# Side-chain swaps in a minibinder against a fructose-specific permease

The target was a fructose-specific permease from Actinomycetota.

Target sequence: MSTELITTELVDLDLADDDRRAAVRSLAERLVTAGRVTDLDRFLTDVEARESQMPTGLEGGIGIPHCRSAAVTTPTLAFGRSTGGIDFGAEDGPAKLIFLIAAPEGGGSDHMTVLAALARRLVRAEFKQTLLEATDPAQVAEYVREEVTP

Starting binder sequence: FRRDLRRWIRRAEEGDLDALAFLFVLLGRHASDREVSEMVLETFEEYGKEVLPELYEDAEEIVERAERQ

The two are predicted to dock like this:
């Protein structure tokens, strides 16, 4: 069985957090439970270090926190949706769709491959609208996995 | 929005190639603005053509489609 980029357990369609660090922690805890992150505090430190270099909020309600970390076992994506939005630093407002990308250290360009594949889908309005309207985490995981897996 | 555009371009110039993915998403929303599309394509040609050739080809296609409208 190959390790999937995203699974049902890595989807949160109703993030309760209203703060970026809290939202990233909520998604990272799912990564820990799924065995994708072995050291939560180290992973969070690595994500925050990357975010502090340049906030990852994008116009259109998108946040893409990401990092390479020794705490990551395999390339993984966790998805969160927030109805109220969470400030990821974009000029036009808070993010409602959050894509947390975790990549191992020494994996070469694994995180870039995922990030580029995600970017190619994010330019399609139907991709974002499908995720905004979705109600079933299992269907979301399947959709994102099919669309973003290289 | 041009503040964010310029900041991502600067990140790419400084060697942060993740910035190219972010610029691609911004291009998708603003491709009909000739100044934006020129700035993004120039950045891809300078820093992304060899590293992310498929993303660069997609960016060119987005701009070409917007110019036809």
């Amino acid at each position: 069985m190959s390790t999937e980029l995203i699974t049902t357990e890595l989807v949160d369609l109703d993030l309760a957090d209203d703060d970026r660090r809290a939202a990233v922690r909520s998604l990272a805890e799912r990564l820990v439970t799924a065995g994708r992150v072995t050291d939560l505090d180290r992973f969070l430190t690595d994500v925050e270090a990357r975010e502090s270099q340049m906030p990852t909020g994008l116009e259109g309600g998108i946040g893409i926190p990401h990092c390479r970390s020794a705490a990551v076992t395999t390339p993984t994506l966790a998805f969160g949706r927030s109805t109220g939005g969470i400030d990821f630093g974009a000029e036009d407002g808070p993010a409602k769709l959050i894509f947390l990308i975790a990549a191992p250290e020494g994996g070469g360009s694994d995180h870039m491959t995922v990030l580029a594949a995600l970017a190619r889908r994010l330019v399609r309005a139907e991709f974002k609208q499908t995720l905004l309207e979705a109600t079933d985490p299992a269907q979301v995981a399947e959709y994102v996995r099919e669309e973003v897996t290289p | 929005f041009r503040r964010d555009l310029r900041r991502w371009i600067r990140r790419a110039e400084e060697g942060d190639l993740d910035a190219l993915a972010f610029l691609f998403v911004l291009l998708g929303r603003h491709a009909s603005d000739r100044e934006v599309s020129e700035m993004v394509l120039e950045t891809f040609e300078e820093y992304g053509k060899e590293v992310l050739p498929e993303l660069y080809e997609d960016a060119e296609e987005i701009v070409e489609r917007a110019e036809r409208q």

Nothing was measured experimentally, and every structure and effect on binding described here was predicted by a model.

## D18L and V25L

Relative to the starting design, D18L with V25L was predicted to strongly disfavor complex formation. In binder helix 2, D18 had formed a salt bridge with target R50 and hydrogen bonds with target H66 and H111, none of which leucine could supply. That loss probably outweighed the added reach of binder L25 to target V123, although the swaps were not separated.

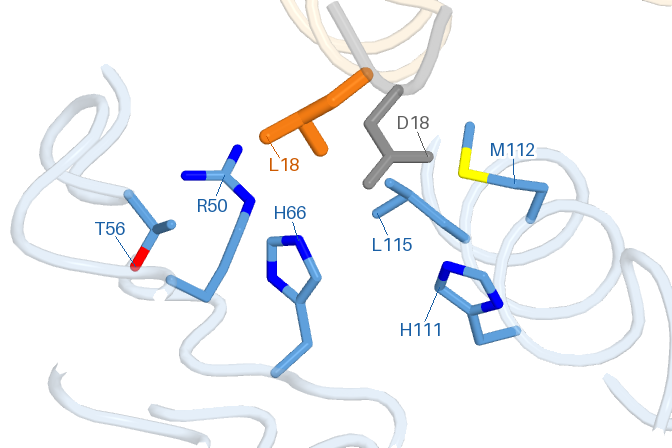
D18L, with the old side chain in gray, the new one in orange, and target R50, H66 and H111 in blue. These views use one predicted model apiece and draw its polar contacts as dashes; the text follows the consensus of the predictions, so the two can differ.

## A21V and R29Y

With A21V and R29Y, the binder was expected to bind better than the starting design, and both swaps were carried forward. In helix 2, valine kept alanine's contact with target L115 and extended to A116. Tyrosine gave up the salt bridge to target E59 but lay against E59 and G60, replacing a like-charge approach to target K128 with a hydrogen bond. Either swap could have supplied the gain.

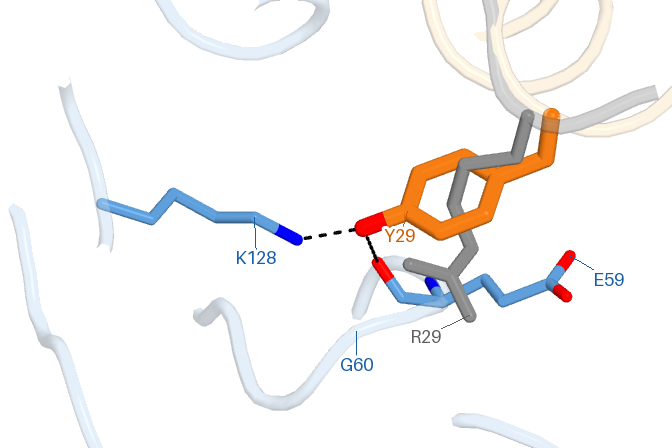
R29Y beside target E59, G60 and K128.

## R7N and D18M

The binder was next altered by R7N and D18M, and its predicted grip became far looser than that of the best design so far. Binder position 7, in helix 1, only grazed the target with either side chain. Methionine rested against target I64, H66 and L115, but this nonpolar contact apparently could not replace the aspartate's salt bridge and hydrogen bonds.

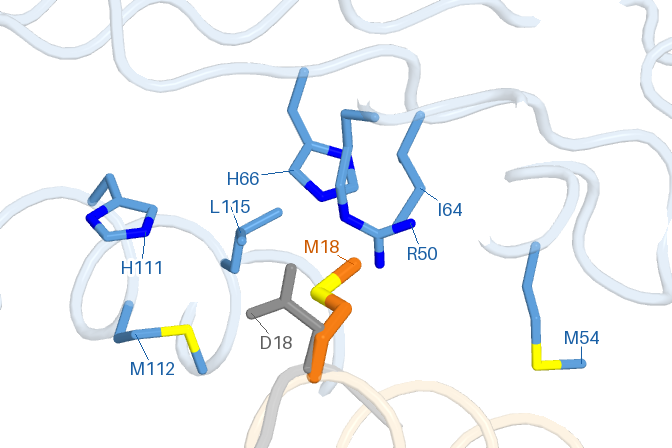
D18M among target R50, I64, H66, H111 and L115.

## R3H and E54Y

Set against the best design so far, R3H with E54Y was computed to be far worse. In binder helix 1, histidine lost the arginine's salt bridge to target E91 and found no stable partner. In helix 4, tyrosine merely brushed target R120, whose charge the glutamate had complemented. Either lost charge pair might have contributed.

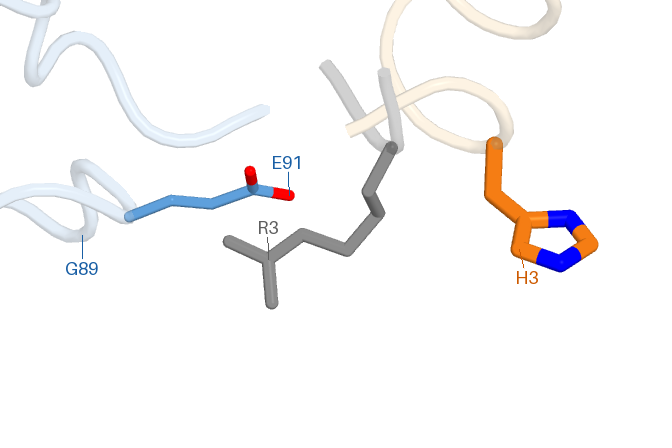
R3H near target G89 and E91.

## F1P

F1P strengthened predicted binding and joined the best design so far. The binder's first residue, in a loop, lost its backbone hydrogen bond to target E91, and binder R3 lost its salt bridge there too. These contacts did not explain the gain, but they suggested that the R3 bridge was dispensable.

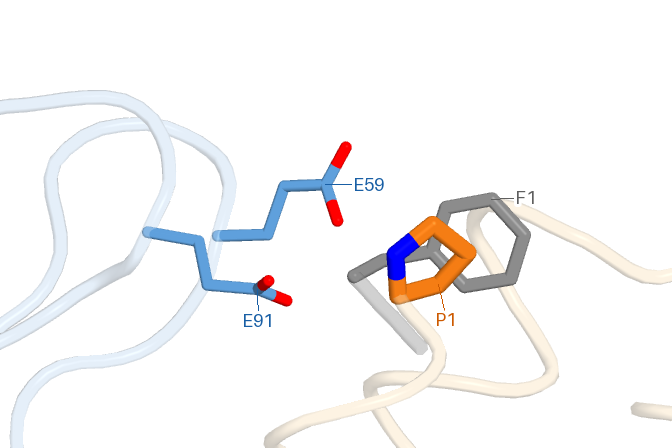
F1P near target E59 and E91.

## W8Y

The modeled complex suggested that W8Y left binding about level with the best design so far, and tryptophan was retained. In binder helix 1, the smaller ring still met target M54 but exchanged contact with target L58 for a hydrogen bond to the G57 backbone, plausibly an even trade.

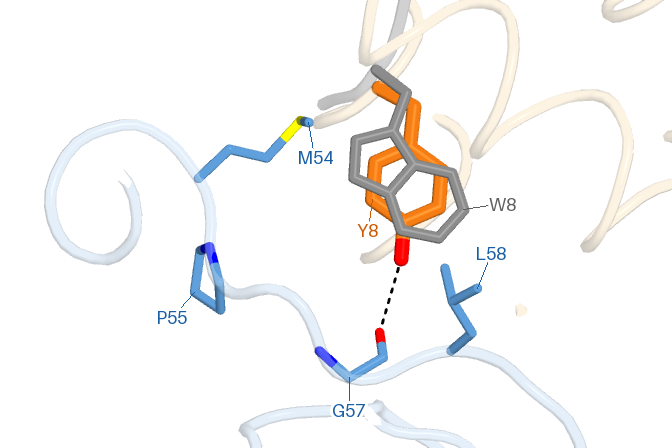
W8Y beside target M54, G57 and L58.

## D18Y and V25L

Relative to the best design so far, D18Y with V25L seemed in the model to disfavor complex formation. Tyrosine kept a hydrogen bond to target H111 and reached M112, but forfeited the R50 salt bridge and H66 hydrogen bond. Binder L25 added contact with target L122. The missing charge was again a likely cause, though a cost from leucine could not be excluded.

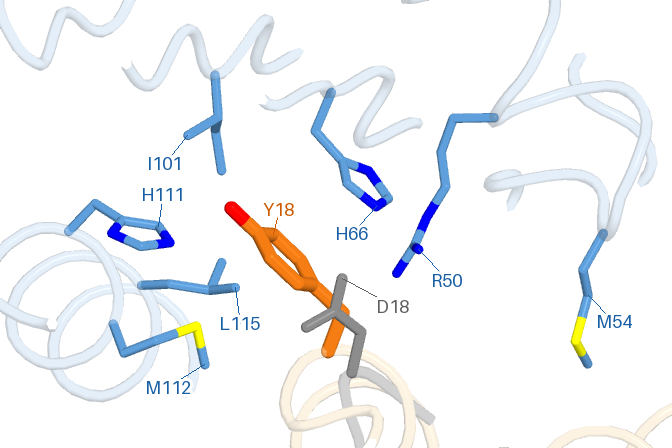
D18Y among target R50, H66, H111 and M112.

## Y29F

Y29F was expected to bind about as well as the best design so far and was not adopted. Without its hydroxyl, the ring stayed against target E59 but lost the G60 contact and K128 hydrogen bond, which therefore seemed to contribute little.

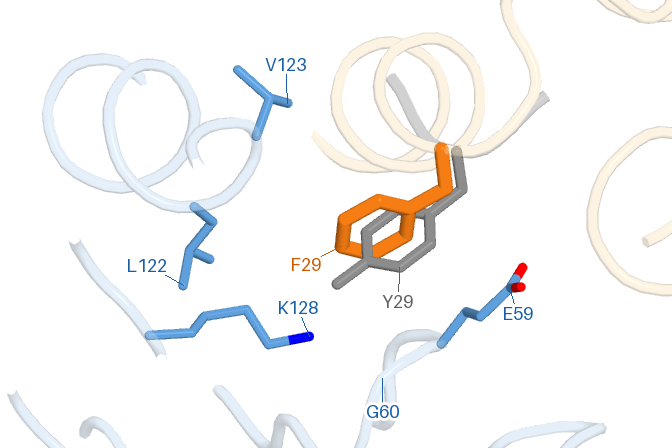
Y29F beside target E59, G60 and K128.

## A19W

Altering the binder by A19W kept its predicted grip much as it was, so alanine remained. From helix 2, tryptophan touched target T56 as well as M54, while binder F22 lost contact with that methionine. The extra bulk may simply have redistributed the packing.

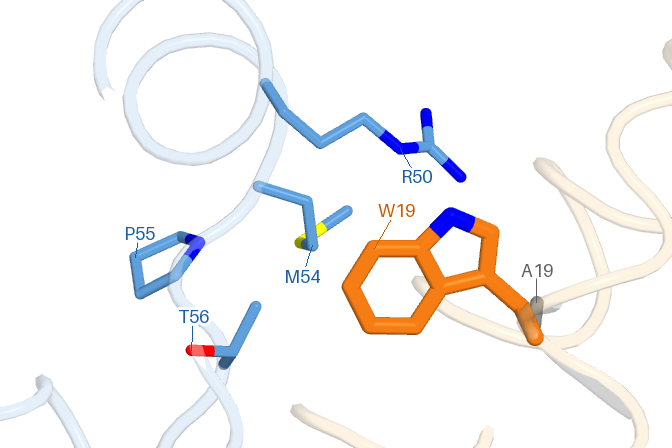
A19W near target M54, P55 and T56.

## A19S and Y29R

Compared with the best design so far, A19S with Y29R was computed to bind better, and both were kept. Serine made only a glancing contact with target M54. The restored arginine formed salt bridges with target E59 and D92, despite lying near the positive K128. Pairing with this acidic patch may have helped, but the effect of serine was not isolated.

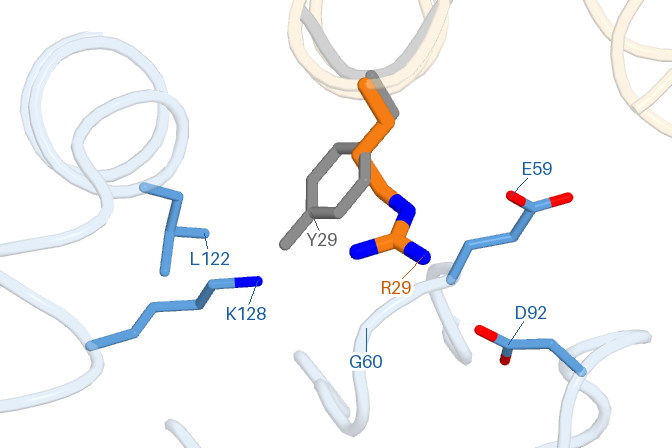
Y29R among target E59, D92 and K128.

## D18E and L26F

D18E with L26F left predicted binding essentially unchanged, and neither was kept. Glutamate preserved the salt bridge to target R50 and the hydrogen bonds to H66 and H111, suggesting that the carboxylate mattered more than side-chain length. In binder helix 2, F26 leaned on target E59 as leucine had.

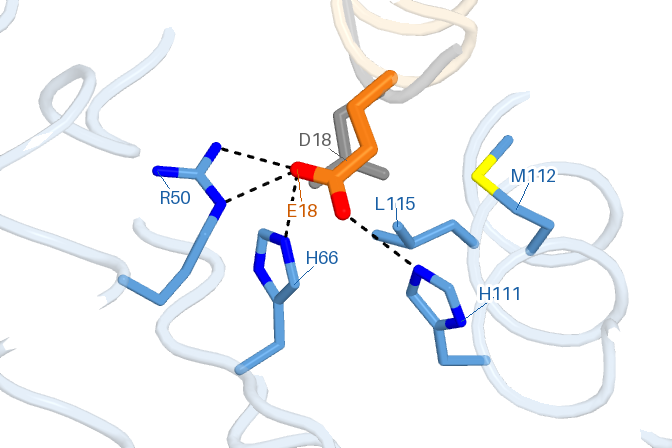
D18E among target R50, H66 and H111.

## L17M

In the modeled complex, L17M made no appreciable difference to binding, and the best design so far stood. Leucine and methionine, both nonpolar and similar in size, met target M112 from binder helix 2 and appeared interchangeable there.

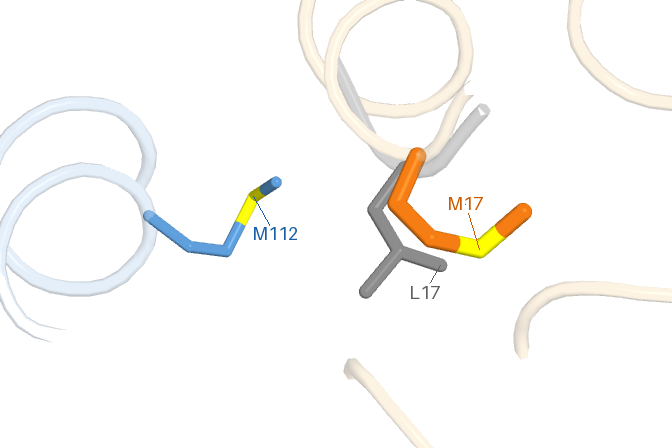
L17M beside target M112.

## D18E and R29A

Relative to the best design so far, D18E with R29A was predicted to leave complex formation largely unaffected, and the pair was set aside. Glutamate again maintained the polar network, while alanine abandoned the salt bridges to target E59 and D92. Those bridges thus seemed inessential, perhaps because removing arginine also relieved repulsion from target K128.

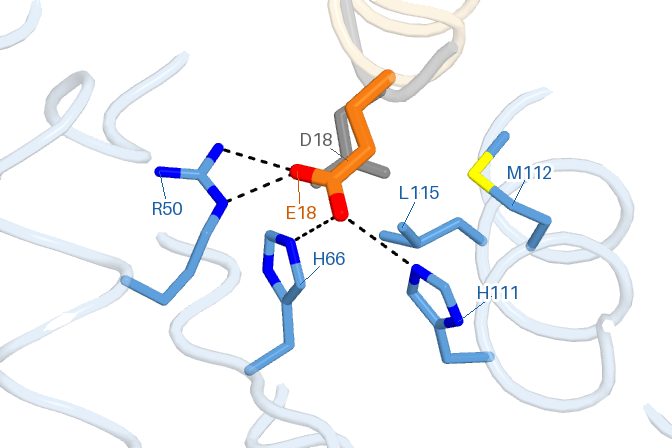
D18E with target R50, H66, H111, M112 and L115.

## F22H and V25Y

With F22H and V25Y, the binder was expected to bind far worse than the best design so far. In helix 2, histidine gained a hydrogen bond to target R50 but lost phenylalanine's contacts with target M54 and L115. Tyrosine spread from target L58 to E59, I62, L122 and V123, while binder D18 lost its hydrogen bond to target H111. A polar ring in a largely nonpolar site, excess bulk nearby, or both may have disturbed the fit.

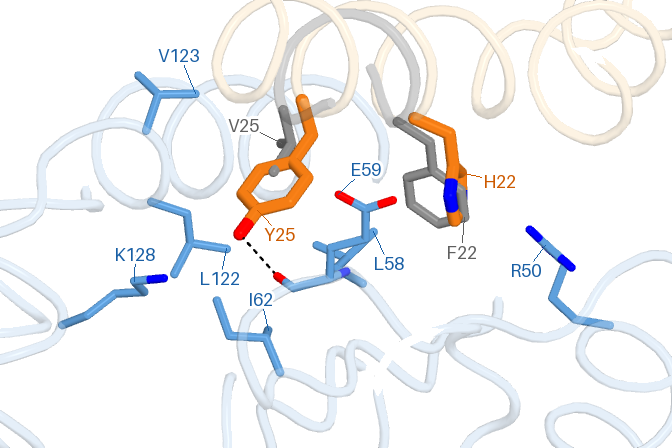
F22H and V25Y among target R50, L58, E59, I62, L122 and V123.

## W8Q and F22L

The swaps W8Q and F22L greatly loosened the binder's predicted grip relative to the best design so far. Glutamine retained contact with target M54 but not L58, whereas leucine kept target L58 and lost M54, T56 and L115. Removing both aromatic rings probably left this nonpolar surface poorly covered.

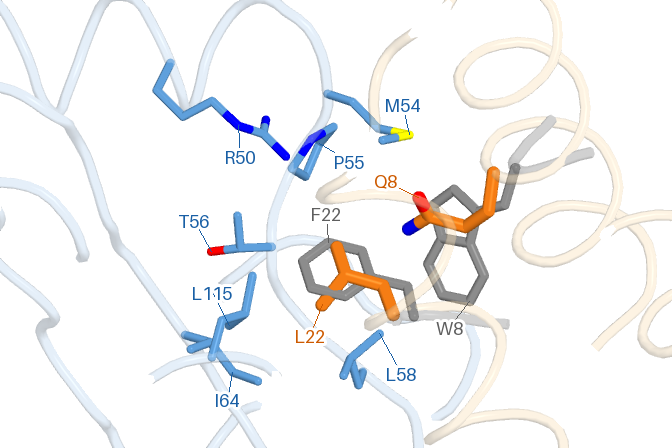
F22L and W8Q near target M54, T56, L58 and L115.

## F24K and L52R

Against the best design so far, F24K with L52R was computed to be far worse. In binder helix 2, F24 had lain across target A119, R120 and V123; lysine lost that packing and brought a positive charge near R120, a plausible penalty. Binder R52, in a loop, still touched target M112, and its share of the decline remained unresolved.

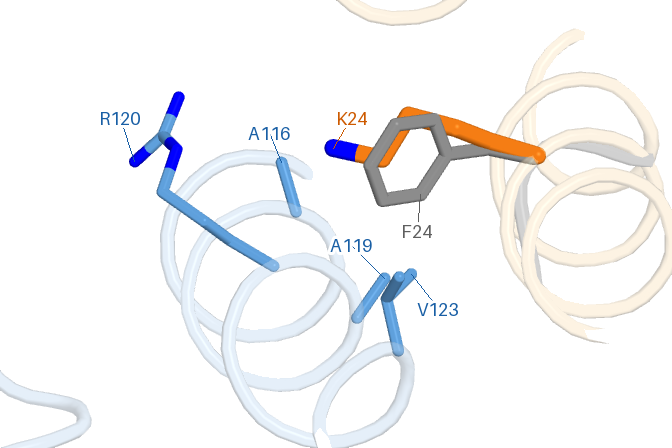
F24K beside target A119, R120 and V123.

## F1P, A19S and A21V together

The best design overall carried F1P, A19S and A21V, with position 29 returned to arginine, and was predicted to bind far better than the starting design.

Final binder sequence: PRRDLRRWIRRAEEGDLDSLVFLFVLLGRHASDREVSEMVLETFEEYGKEVLPELYEDAEEIVERAERQ

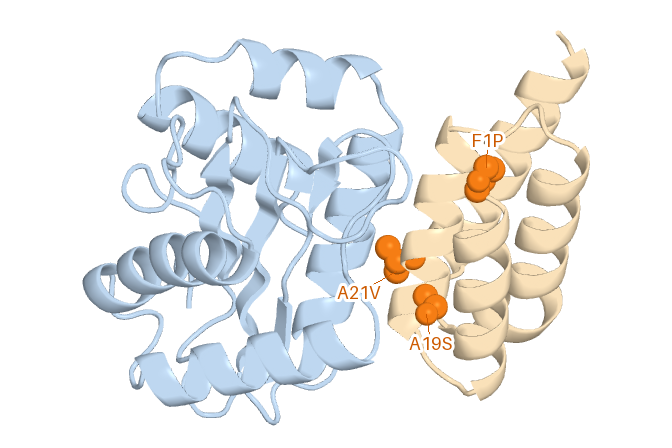
The whole final complex, with the target in pale blue, the binder in pale orange, and the side chains changed by F1P, A19S and A21V as orange spheres.

The predictions favored an interface carried mainly by binder helix 2. The most consistent preference was for aspartate or glutamate at position 18, facing target R50, H66 and H111. Around it, they favored aromatic binder residues at positions 8 and 22 over target M54 and L58, and at 24 against target A119, R120 and V123. Compact valines suited binder positions 21 and 25, and the acidic binder residues E54 and D58 complemented target R120. Most of these preferences were inferred from paired swaps, and only proline at position 1 gave a gain on its own. Binder positions 17, 19, 26 and 29 appeared more permissive.

The predictions argued against uncharged residues at binder position 18, smaller or polar ones at 22, added bulk at 25, and a positive charge facing target R120. Extra contacts were no reliable substitute for matching the chemistry of the target surface.